# Nanobody design against a mycobacterial DUF222 protein

Target, a DUF222 domain-containing protein from Mycobacterium sp. URHB0044 (possibly one domain of it): MFDGSECELIEVMGEATRDESTATAQRLLAVGRLYARRAVELAQWNTWRTDVTAEVAAEVSAAQNVSHARAVGQINYGRTLCERLPMVATVFLRGTIDFRMVSTIIA

Starting nanobody (VHH): QVQLVESGGGLVQVGGSLRLSCVVSGSNFVDMPIGWYRQAPGKRREMVADIDIFYKEKYAGSVKGRFTISRDNAKKTSYLQMNNVKPEDTGVYYCRLTFRGDYWGQGTQVTVSS

Modelled complex:
């Protein structure tokens, strides 16, 4: 039987879980939005082929202090959420689904 | 916790312009859908404009081409630029935010006079 302080712990767990999902969504969406901006900019003045993913991955790696491979992974998720699954992105931002669910949906 | 405060309402002449502001506090504003609604006396509250988390704008047919919704994430503020206002634009304007809940401001009065 829960007393009042145990109810507060349950509420803290739930809020923290939603906050974690929301923060992950924000990070991945920021990456996807950066990719979209760079794709437009590089297409406008580039006279040779430039790998937009490589450019954005370098920026993501520097900003987050993560490996290039991890940055590319984030770009793939961020792009999918921004370009193909806007309703999933909205639910992810609310914190009502976690990254594991999102990765399953995208796979 | 989440609070929305509208401002910028008032009296405006037909054909004139007015900019409404909605300041959001207590939230992660940057990735939240935000919209503007209005209610004329004796009528139901109706959507005016909406901007989603990808900055895609939607407008009611009656305001399309005259009103512009925008957002400034650094200031946690949404704007509704009202141009070429008409008498039917008179009403109380509310901002709305949907984030883990449905939040409304208290509204700002816009009155269009000839």
């Amino acid at each position: 039987m829960f007393d009042g302080s145990e109810c507060e712990l349950i509420e803290v767990m739930g809020e923290a879980t939603r906050d974690e999902s929301t923060a992950t969504a924000q990070r991945l969406l920021a990456v996807g939005r950066l990719y979209a901006r760079r794709a437009v900019e590089l297409a406008q003045w580039n006279t040779w082929r430039t790998d937009v993913t490589a450019e954005v991955a370098a920026e993501v790696s520097a900003a987050q202090n993560v490996s290039h491979a991890r940055a590319v992974g984030q770009i793939n998720y961020g792009r999918t959420l921004c370009e193909r699954l806007p309703m999933v992105a909205t639910v992810f931002l609310r914190g009502t689904i976690d990254f594991r669910m999102v990765s399953t949906i995208i796979a | 916790q989440v609070q929305l405060v509208e401002s910028g309402g008032g009296l405006v002449q037909v054909g004139g312009s007015l900019r409404l502001s909605c300041v959001v506090s207590g939230s992660n504003f940057v990735d939240m859908p935000i919209g503007w609604y209005r209610q004329a006396p004796g009528k139901r509250r109706e959507m005016v404009a909406d901007i989603d988390i990808f900055y895609k704008e939607k407008y009611a047919g009656s305001v399309k081409g005259r009103f512009t919704i925008s957002r400034d994430n650094a200031k946690k503020t949404s704007y509704l630029q009202m141009n070429n206002v008409k008498p039917e634009d008179t009403g109380v304007y509310y901002c709305r935010l949907t984030f883990r809940g449905d939040y409304w401001g208290q509204g700002t009065q816009v009155t269009v006079s000839s």

The site lay on the target's helices. It ran from a charged patch (E15, R18, D19) past T22 and R33 to a largely nonpolar surface that included L29, P86, A89 and L93. Residues are numbered sequentially along each chain, without an antibody numbering scheme.

All structures and binding effects here came from computation, not measurement. Each round edited the reference, meaning the best design up to that point, and was compared with it.

## Round 1: G101H

The binder's G101, in CDR3, had no stable contact with the target. With histidine there, the nanobody was predicted to bind worse, and the starting design remained the reference. The variant could not be placed reliably, so contacts offered no explanation.

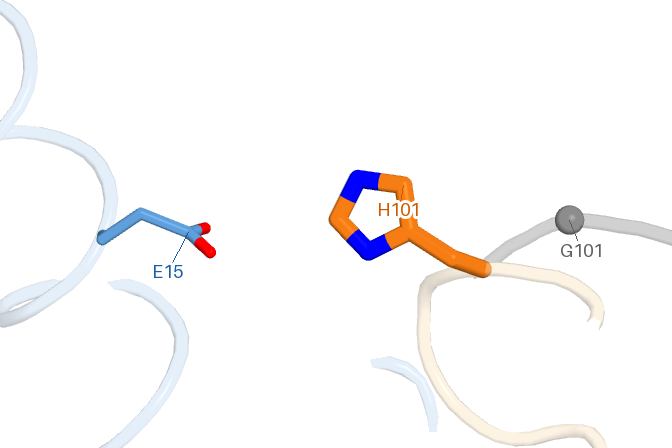
G101H near target E15, with the old side chain in gray, the new one in orange and target residues in blue. In every panel, a dashed line is a polar contact in that particular model; the text goes by what most predictions agree on, which may be fewer bonds.

## Round 2: N28Q+D31V+F99Y

In the binder's CDR1, N28 grazed target Q26, while D31 formed a salt bridge with target R33 and lay against L93. F99, in CDR3, rested on target T22. Predicted affinity decreased, and the edits were dropped. The binding mode was uncertain, though valine could not have kept the salt bridge, which may have contributed.

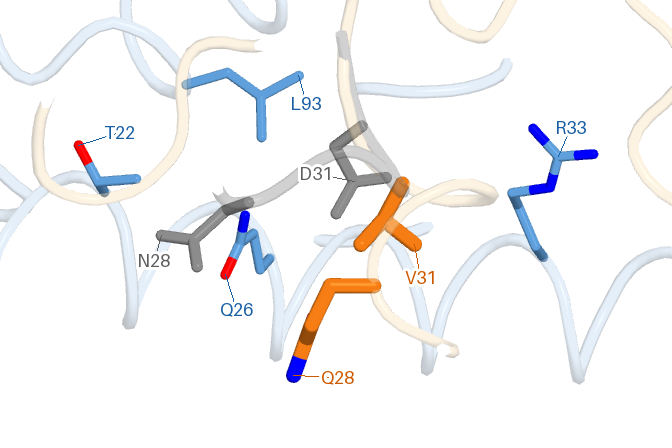
D31V and N28Q with target T22, Q26, R33 and L93.

## Round 3: D31A+I53T+R100Q

Binder D31 paired with target R33, and I53 (CDR2) brushed target L29, R33 and L93. Binder R100 (CDR3) formed salt bridges with target E15 and D19, hydrogen-bonded to T22 and lay along R18 and R94. The combination was predicted to diminish binding and was set aside. No dependable complex emerged, but removing the charged partners at both ends of the site was a plausible cause.

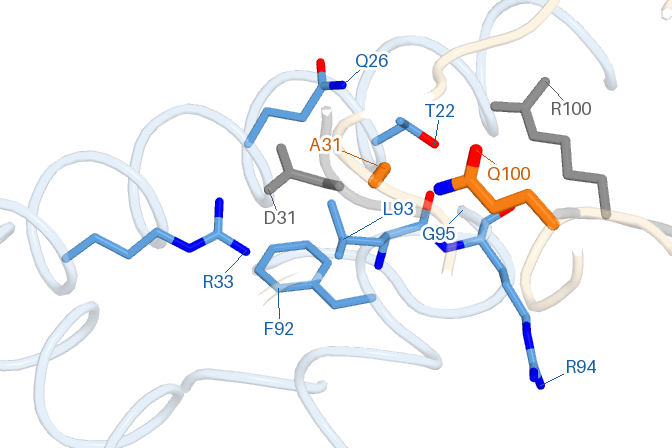
R100Q and D31A, overlaid on the reference pose, with target T22, R33, L93 and R94.

## Round 4: D31F+I53W+F99S

Binder D31 still held target R33 and L93, I53 only skimmed the surface beside it, and F99 leaned on target T22. This variant was predicted to bind better and became the reference.

F31 lay against target Q26, L29, A30, R33 and L93. W53 covered target L29, R33, P86, A89 and L93, and hydrogen-bonded to T90 and, through its backbone, to R33. S99 made no lasting contact, and binder F54 lost target C82 and A89. Burying nonpolar surface under the aromatic rings probably outweighed the lost salt bridge, although no edit was tested alone.

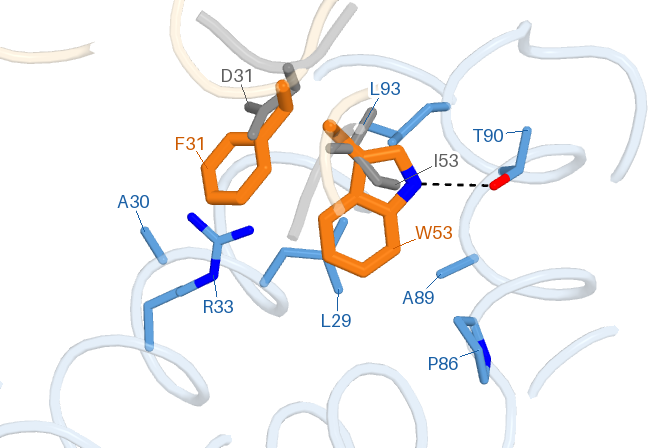
I53W and D31F with target L29, A30, R33, P86, A89, T90 and L93.

## Round 5: V30Y+F31S+Y55W

Binder V30 and Y55 each just reached target R33, while F31 covered the patch around target L29, A30 and L93. Predicted affinity was far lower, so the reference stood. The variant's position was unresolved. Serine could hardly replace the phenyl ring, and the larger neighbors may also have interfered.

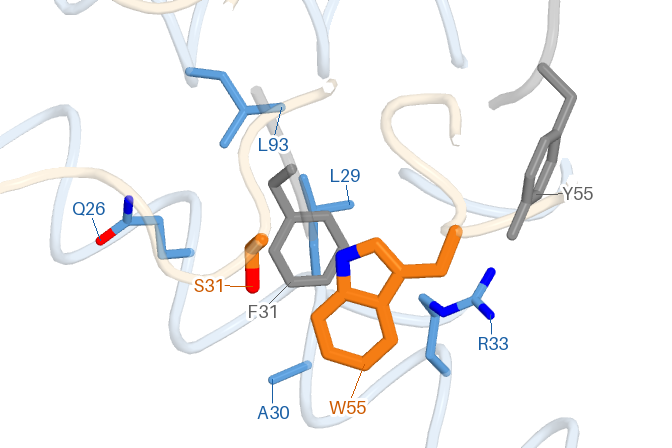
F31S and Y55W with target Q26, L29, A30, R33 and L93.

## Round 6: N28Q+T98S+G101H

Binder N28 lightly touched target Q26, and T98 and G101 had no consistent partners. Together the edits were predicted to boost binding, and all were carried forward.

Q28 still grazed target Q26, S98 stayed clear, and H101 brushed target E15. Binder R100 gained packing against target T22, perhaps through a small shift in CDR3. G101H alone had been unfavorable in round 1, so its effect may depend on the surrounding sequence, or the other edits may have supplied the gain.

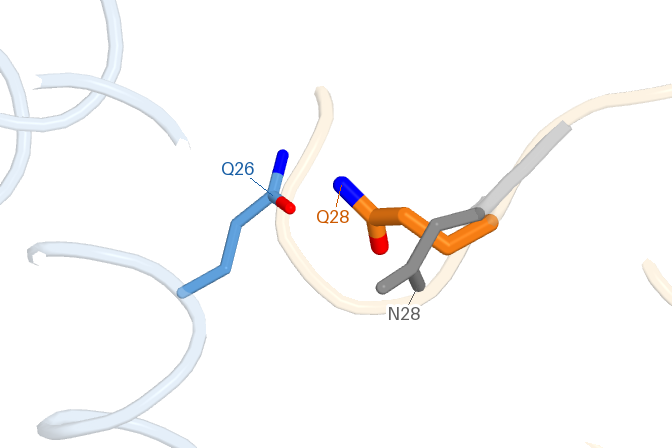
N28Q beside target Q26.

## Round 7: D52N+K56V+E57T

None of these CDR2 residues of the binder touched the target steadily. The edits were predicted to be tolerated, with about the same affinity, and were not adopted. N52 just reached target T90, V56 and T57 made no regular contact, and binder R100 stopped resting on target R94. The three charges removed probably contributed little as a group.

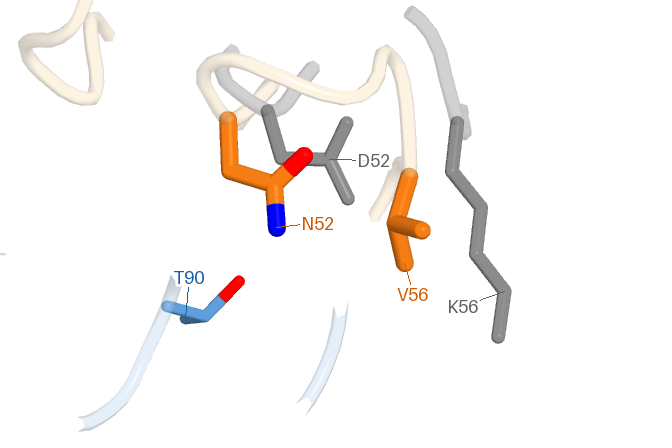
D52N and K56V with target T90.

## Round 8: V30L+S99D+R100N

Binder V30 skimmed target R33, and S99 by now hydrogen-bonded to the backbone of target L93. R100 bridged target E15 and D19 and lay against R18, T22 and R94. Predicted affinity fell sharply, and the reference was kept.

L30 touched R33 as faintly as valine had, and D99 only grazed target T22 and L93. N100 kept contact with target R18 and hydrogen-bonded to D19, but a short, neutral amide cannot form salt bridges. Their loss was a likely cause, along with the lost hydrogen bond at 99.

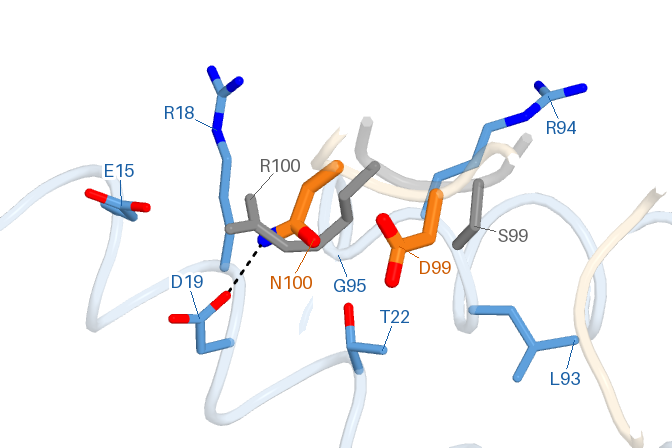
R100N and S99D with target E15, R18, D19, T22 and L93.

## Round 9: P33S

The binder's P33, in CDR1, made no sustained contact. Serine was predicted to be advantageous, and this design became the reference. S33 did not engage the target either, but binder R100 gained a hydrogen bond to the backbone of target E15. Removing proline's backbone constraint may have let the loops settle differently.

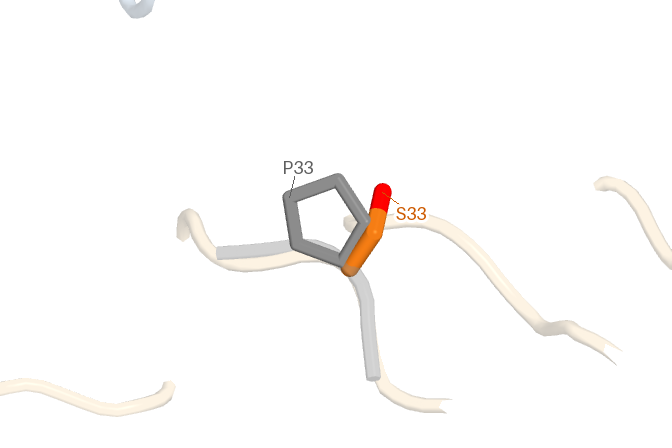
P33S, with no target residue close enough to draw.

## Round 10: M32S+K58E

Neither M32 (CDR1) nor K58 (CDR2) of the binder had a steady partner on the target. Predicted affinity increased, and both edits were kept. S32 and E58 also stayed off the target, so contacts did not explain the gain. An effect on loop shape or overall charge was possible.

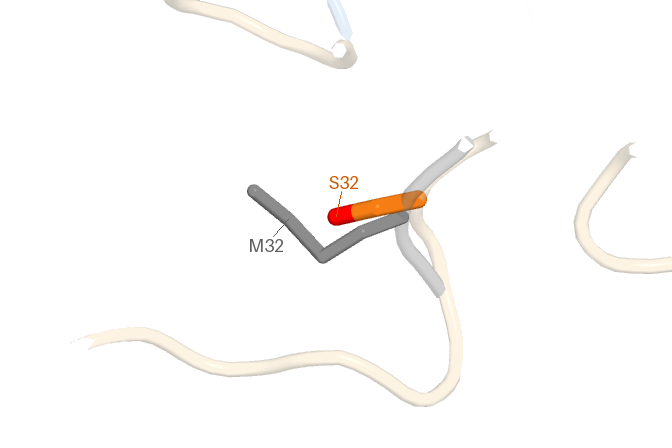
M32S, with no target residue within drawing range.

## Round 11: V30W+W53I+F54R

Binder V30 brushed target R33. W53 spanned target L29, R33, C82, P86, A89 and L93 and hydrogen-bonded to R33 and T90, while F54 sat on target P86 and M87. The variant was predicted to bind far worse and was discarded. It had no trustworthy placement. Shrinking one aromatic residue and replacing the other with a charge probably left the nonpolar surface poorly covered.

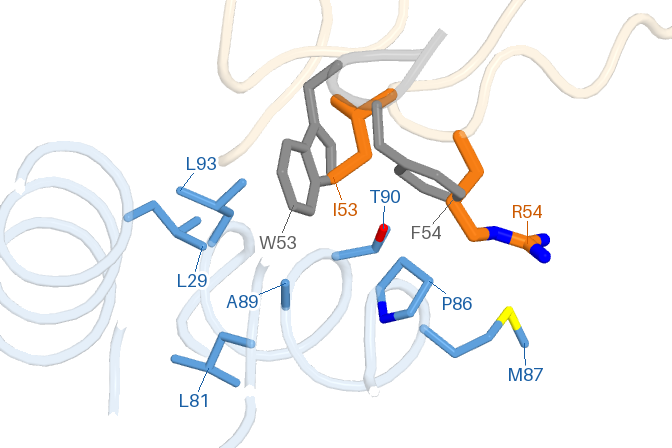
W53I and F54R with target L29, P86, M87, A89, T90 and L93.

## Round 12: V30R+F31D

Binder V30 lay at the edge of target R33, and F31 pressed against target L29, A30, R33 and L93. The pair was predicted to be highly damaging, leaving the reference unchanged. The complex could not be modelled with confidence. Aspartate, the original residue at 31, presumably could not replace the ring's packing, and arginine at 30 may have been repelled by target R33.

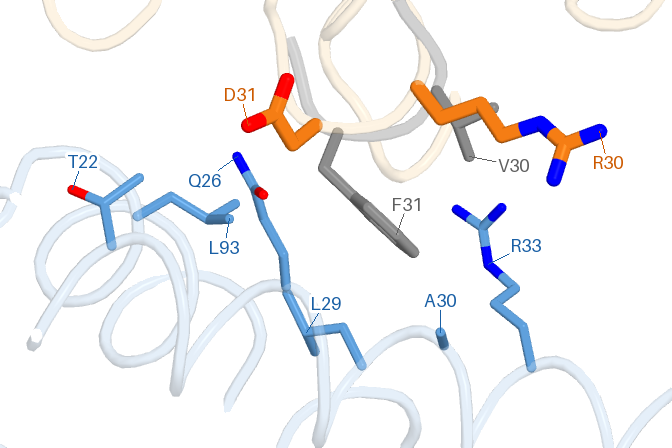
F31D and V30R, overlaid on the reference pose, with target L29, A30, R33 and L93.

## Round 13: V30I+I34V+E57T

Of these binder residues, only V30 reached the target, with a glancing contact at R33. Predicted affinity stayed about level, and the edits were not retained. I30 made the same faint contact, while V34 and T57 had no stable partners, as might be expected for mild changes outside the core of the interface.

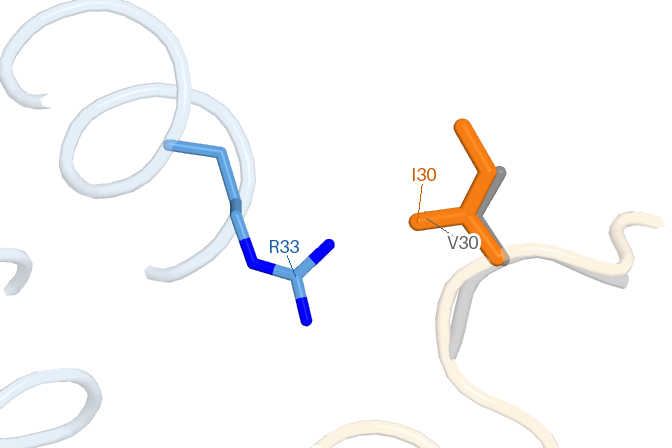
V30I beside target R33.

## Round 14: F31Q+F54N+R100P

Binder F31 covered target L29, A30, R33 and L93, and F54 rested on target P86 and M87. R100 held target E15 and D19 and lay along R18 and T22. These edits were predicted to diminish binding greatly and were rejected.

Q31 hydrogen-bonded to target Q26, A30 and R33 and kept some packing, but lost L93. N54 merely grazed target P86, and P100 retained only target T22. The backbone hydrogen bond to target R33 passed from binder W53 to V30. The new polar contacts apparently could not repay the lost aromatic packing and salt bridges.

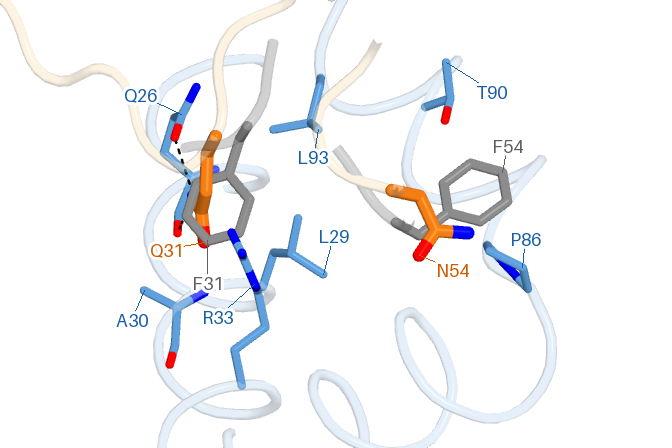
F31Q and F54N with target Q26, L29, A30, R33, P86 and L93.

## Round 15: V30I

Binder V30, in marginal contact with target R33, was this time edited alone. The nanobody was predicted to bind about as well as the reference, which stayed in place. Isoleucine touched R33 just as lightly, suggesting that its extra carbon found nothing useful to fill.

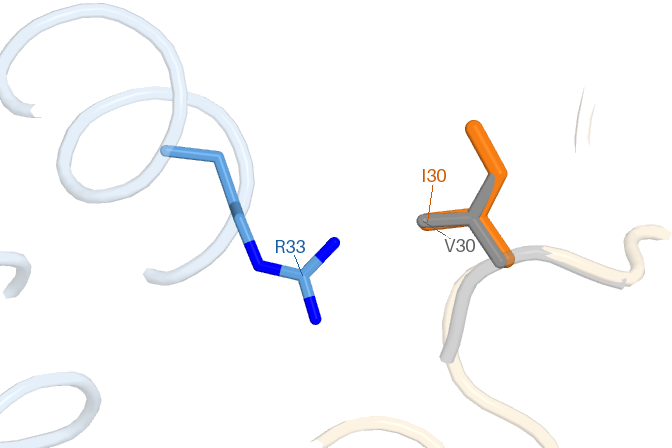
V30I next to target R33.

## Round 16: F31Y

This edit added a hydroxyl to binder F31, whose ring sat among target L29, A30, R33 and L93. Predicted affinity was much lower, and phenylalanine was retained.

Y31 contacted target Q26, L29, R33 and L93 but no longer A30. Binder W53 lost target C82, and R100 lost its hydrogen bond to the backbone of target E15. The hydroxyl gained no hydrogen bond and may have been too bulky or polar for this spot, shifting the whole nanobody.

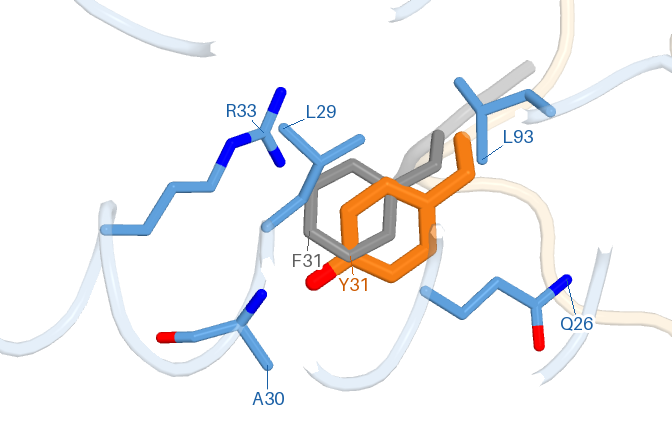
F31Y with target Q26, L29, A30, R33 and L93.

## Round 17: I34V

The binder's I34, in CDR1, had no persistent target contact. Valine was predicted to be tolerated but brought no clear gain and was not kept. It also stayed away from the target, consistent with round 13.

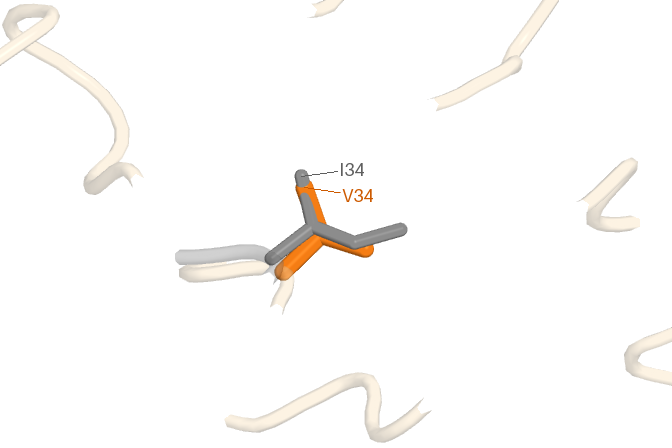
I34V, with no target residue near enough to show.

## Round 18: F54Y+Y55T+R100D

Binder F54 lay on target P86 and M87, Y55 grazed target R33, and R100 paired with target E15 and D19. Predicted affinity decreased steeply, and the reference held.

Y54 kept target P86 but lost M87, T55 had no steady contact, and binder W53 lost target C82. D100 still touched target T22 but put a negative charge near D19. Trading attraction for repulsion was probably a major cost, though the CDR2 edits may have added to it.

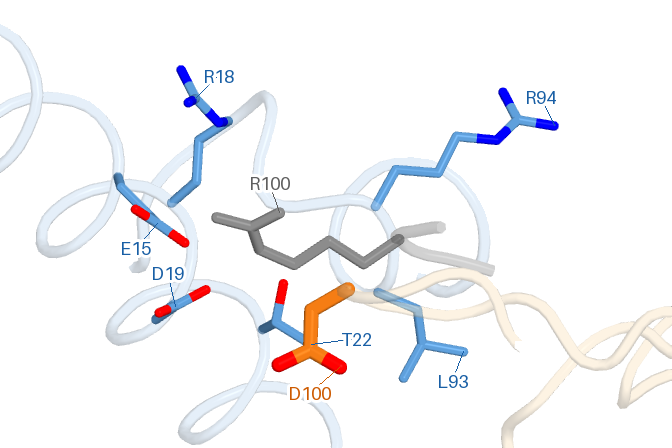
R100D with target E15, R18, D19 and T22.

## Round 19: Q28N+W53I+F54T

Binder Q28 by now rested against target Q26. W53 filled the surface from target L29 to L93, and F54 covered P86 and M87. The variant was predicted to bind much worse and was not taken forward.

N28 preserved the Q26 contact. I53 kept only the backbone hydrogen bond to target R33, T54 scarcely reached target P86, and binder R100 lost its backbone partner at target E15. As in round 11, losing both CDR2 rings was the likely cause.

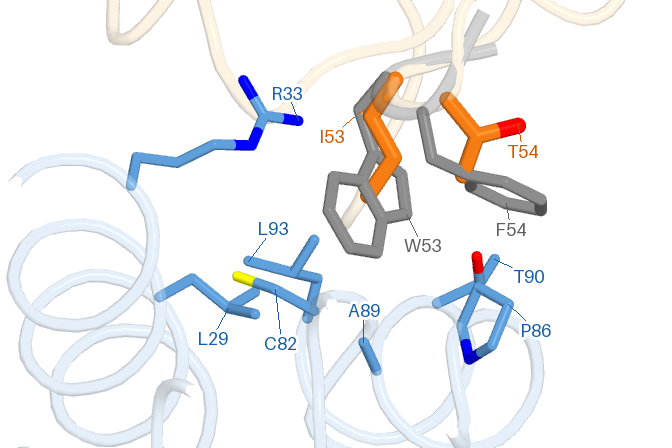
W53I and F54T with target L29, R33, C82, P86, A89, T90 and L93.

## The final design

The best design was the reference from round 10: QVQLVESGGGLVQVGGSLRLSCVVSGSQFVFSSIGWYRQAPGKRREMVADIDWFYKEEYAGSVKGRFTISRDNAKKTSYLQMNNVKPEDTGVYYCRLSSRHDYWGQGTQVTVSS

It carried N28Q+D31F+M32S+P33S+I53W+K58E+T98S+F99S+G101H. It was predicted to bind far better than the start, and its interface was modelled with confidence.

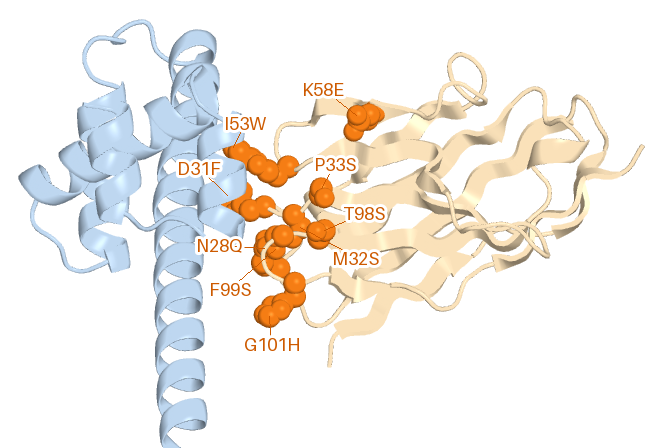
The final complex, with the target in pale blue, the binder in pale orange and side chains that differ from the start as orange spheres.

## What this target wants

The predictions favored aromatic residues over the target's nonpolar surface and a positive charge at its acidic patch. Binder position 31 did best with phenylalanine against target L29, A30, R33 and L93, where even tyrosine was heavily penalized. At binder 53 they favored tryptophan, covering target L29, C82, P86, A89 and L93 and hydrogen-bonding to T90, with phenylalanine at 54 on target P86 and M87. At binder 100 they favored a long, basic arginine reaching target E15 and D19, despite the nearby R18. Support for 53, 54 and 100 came from contacts and combined edits only.

Away from these anchors, serine at binder 33 was predicted to help, as were N28Q+T98S+G101H and M32S+K58E as groups, while V30I and I34V made little difference. The predictions argued against small or polar residues at 31, 53 and 54, and against a neutral or acidic residue at 100.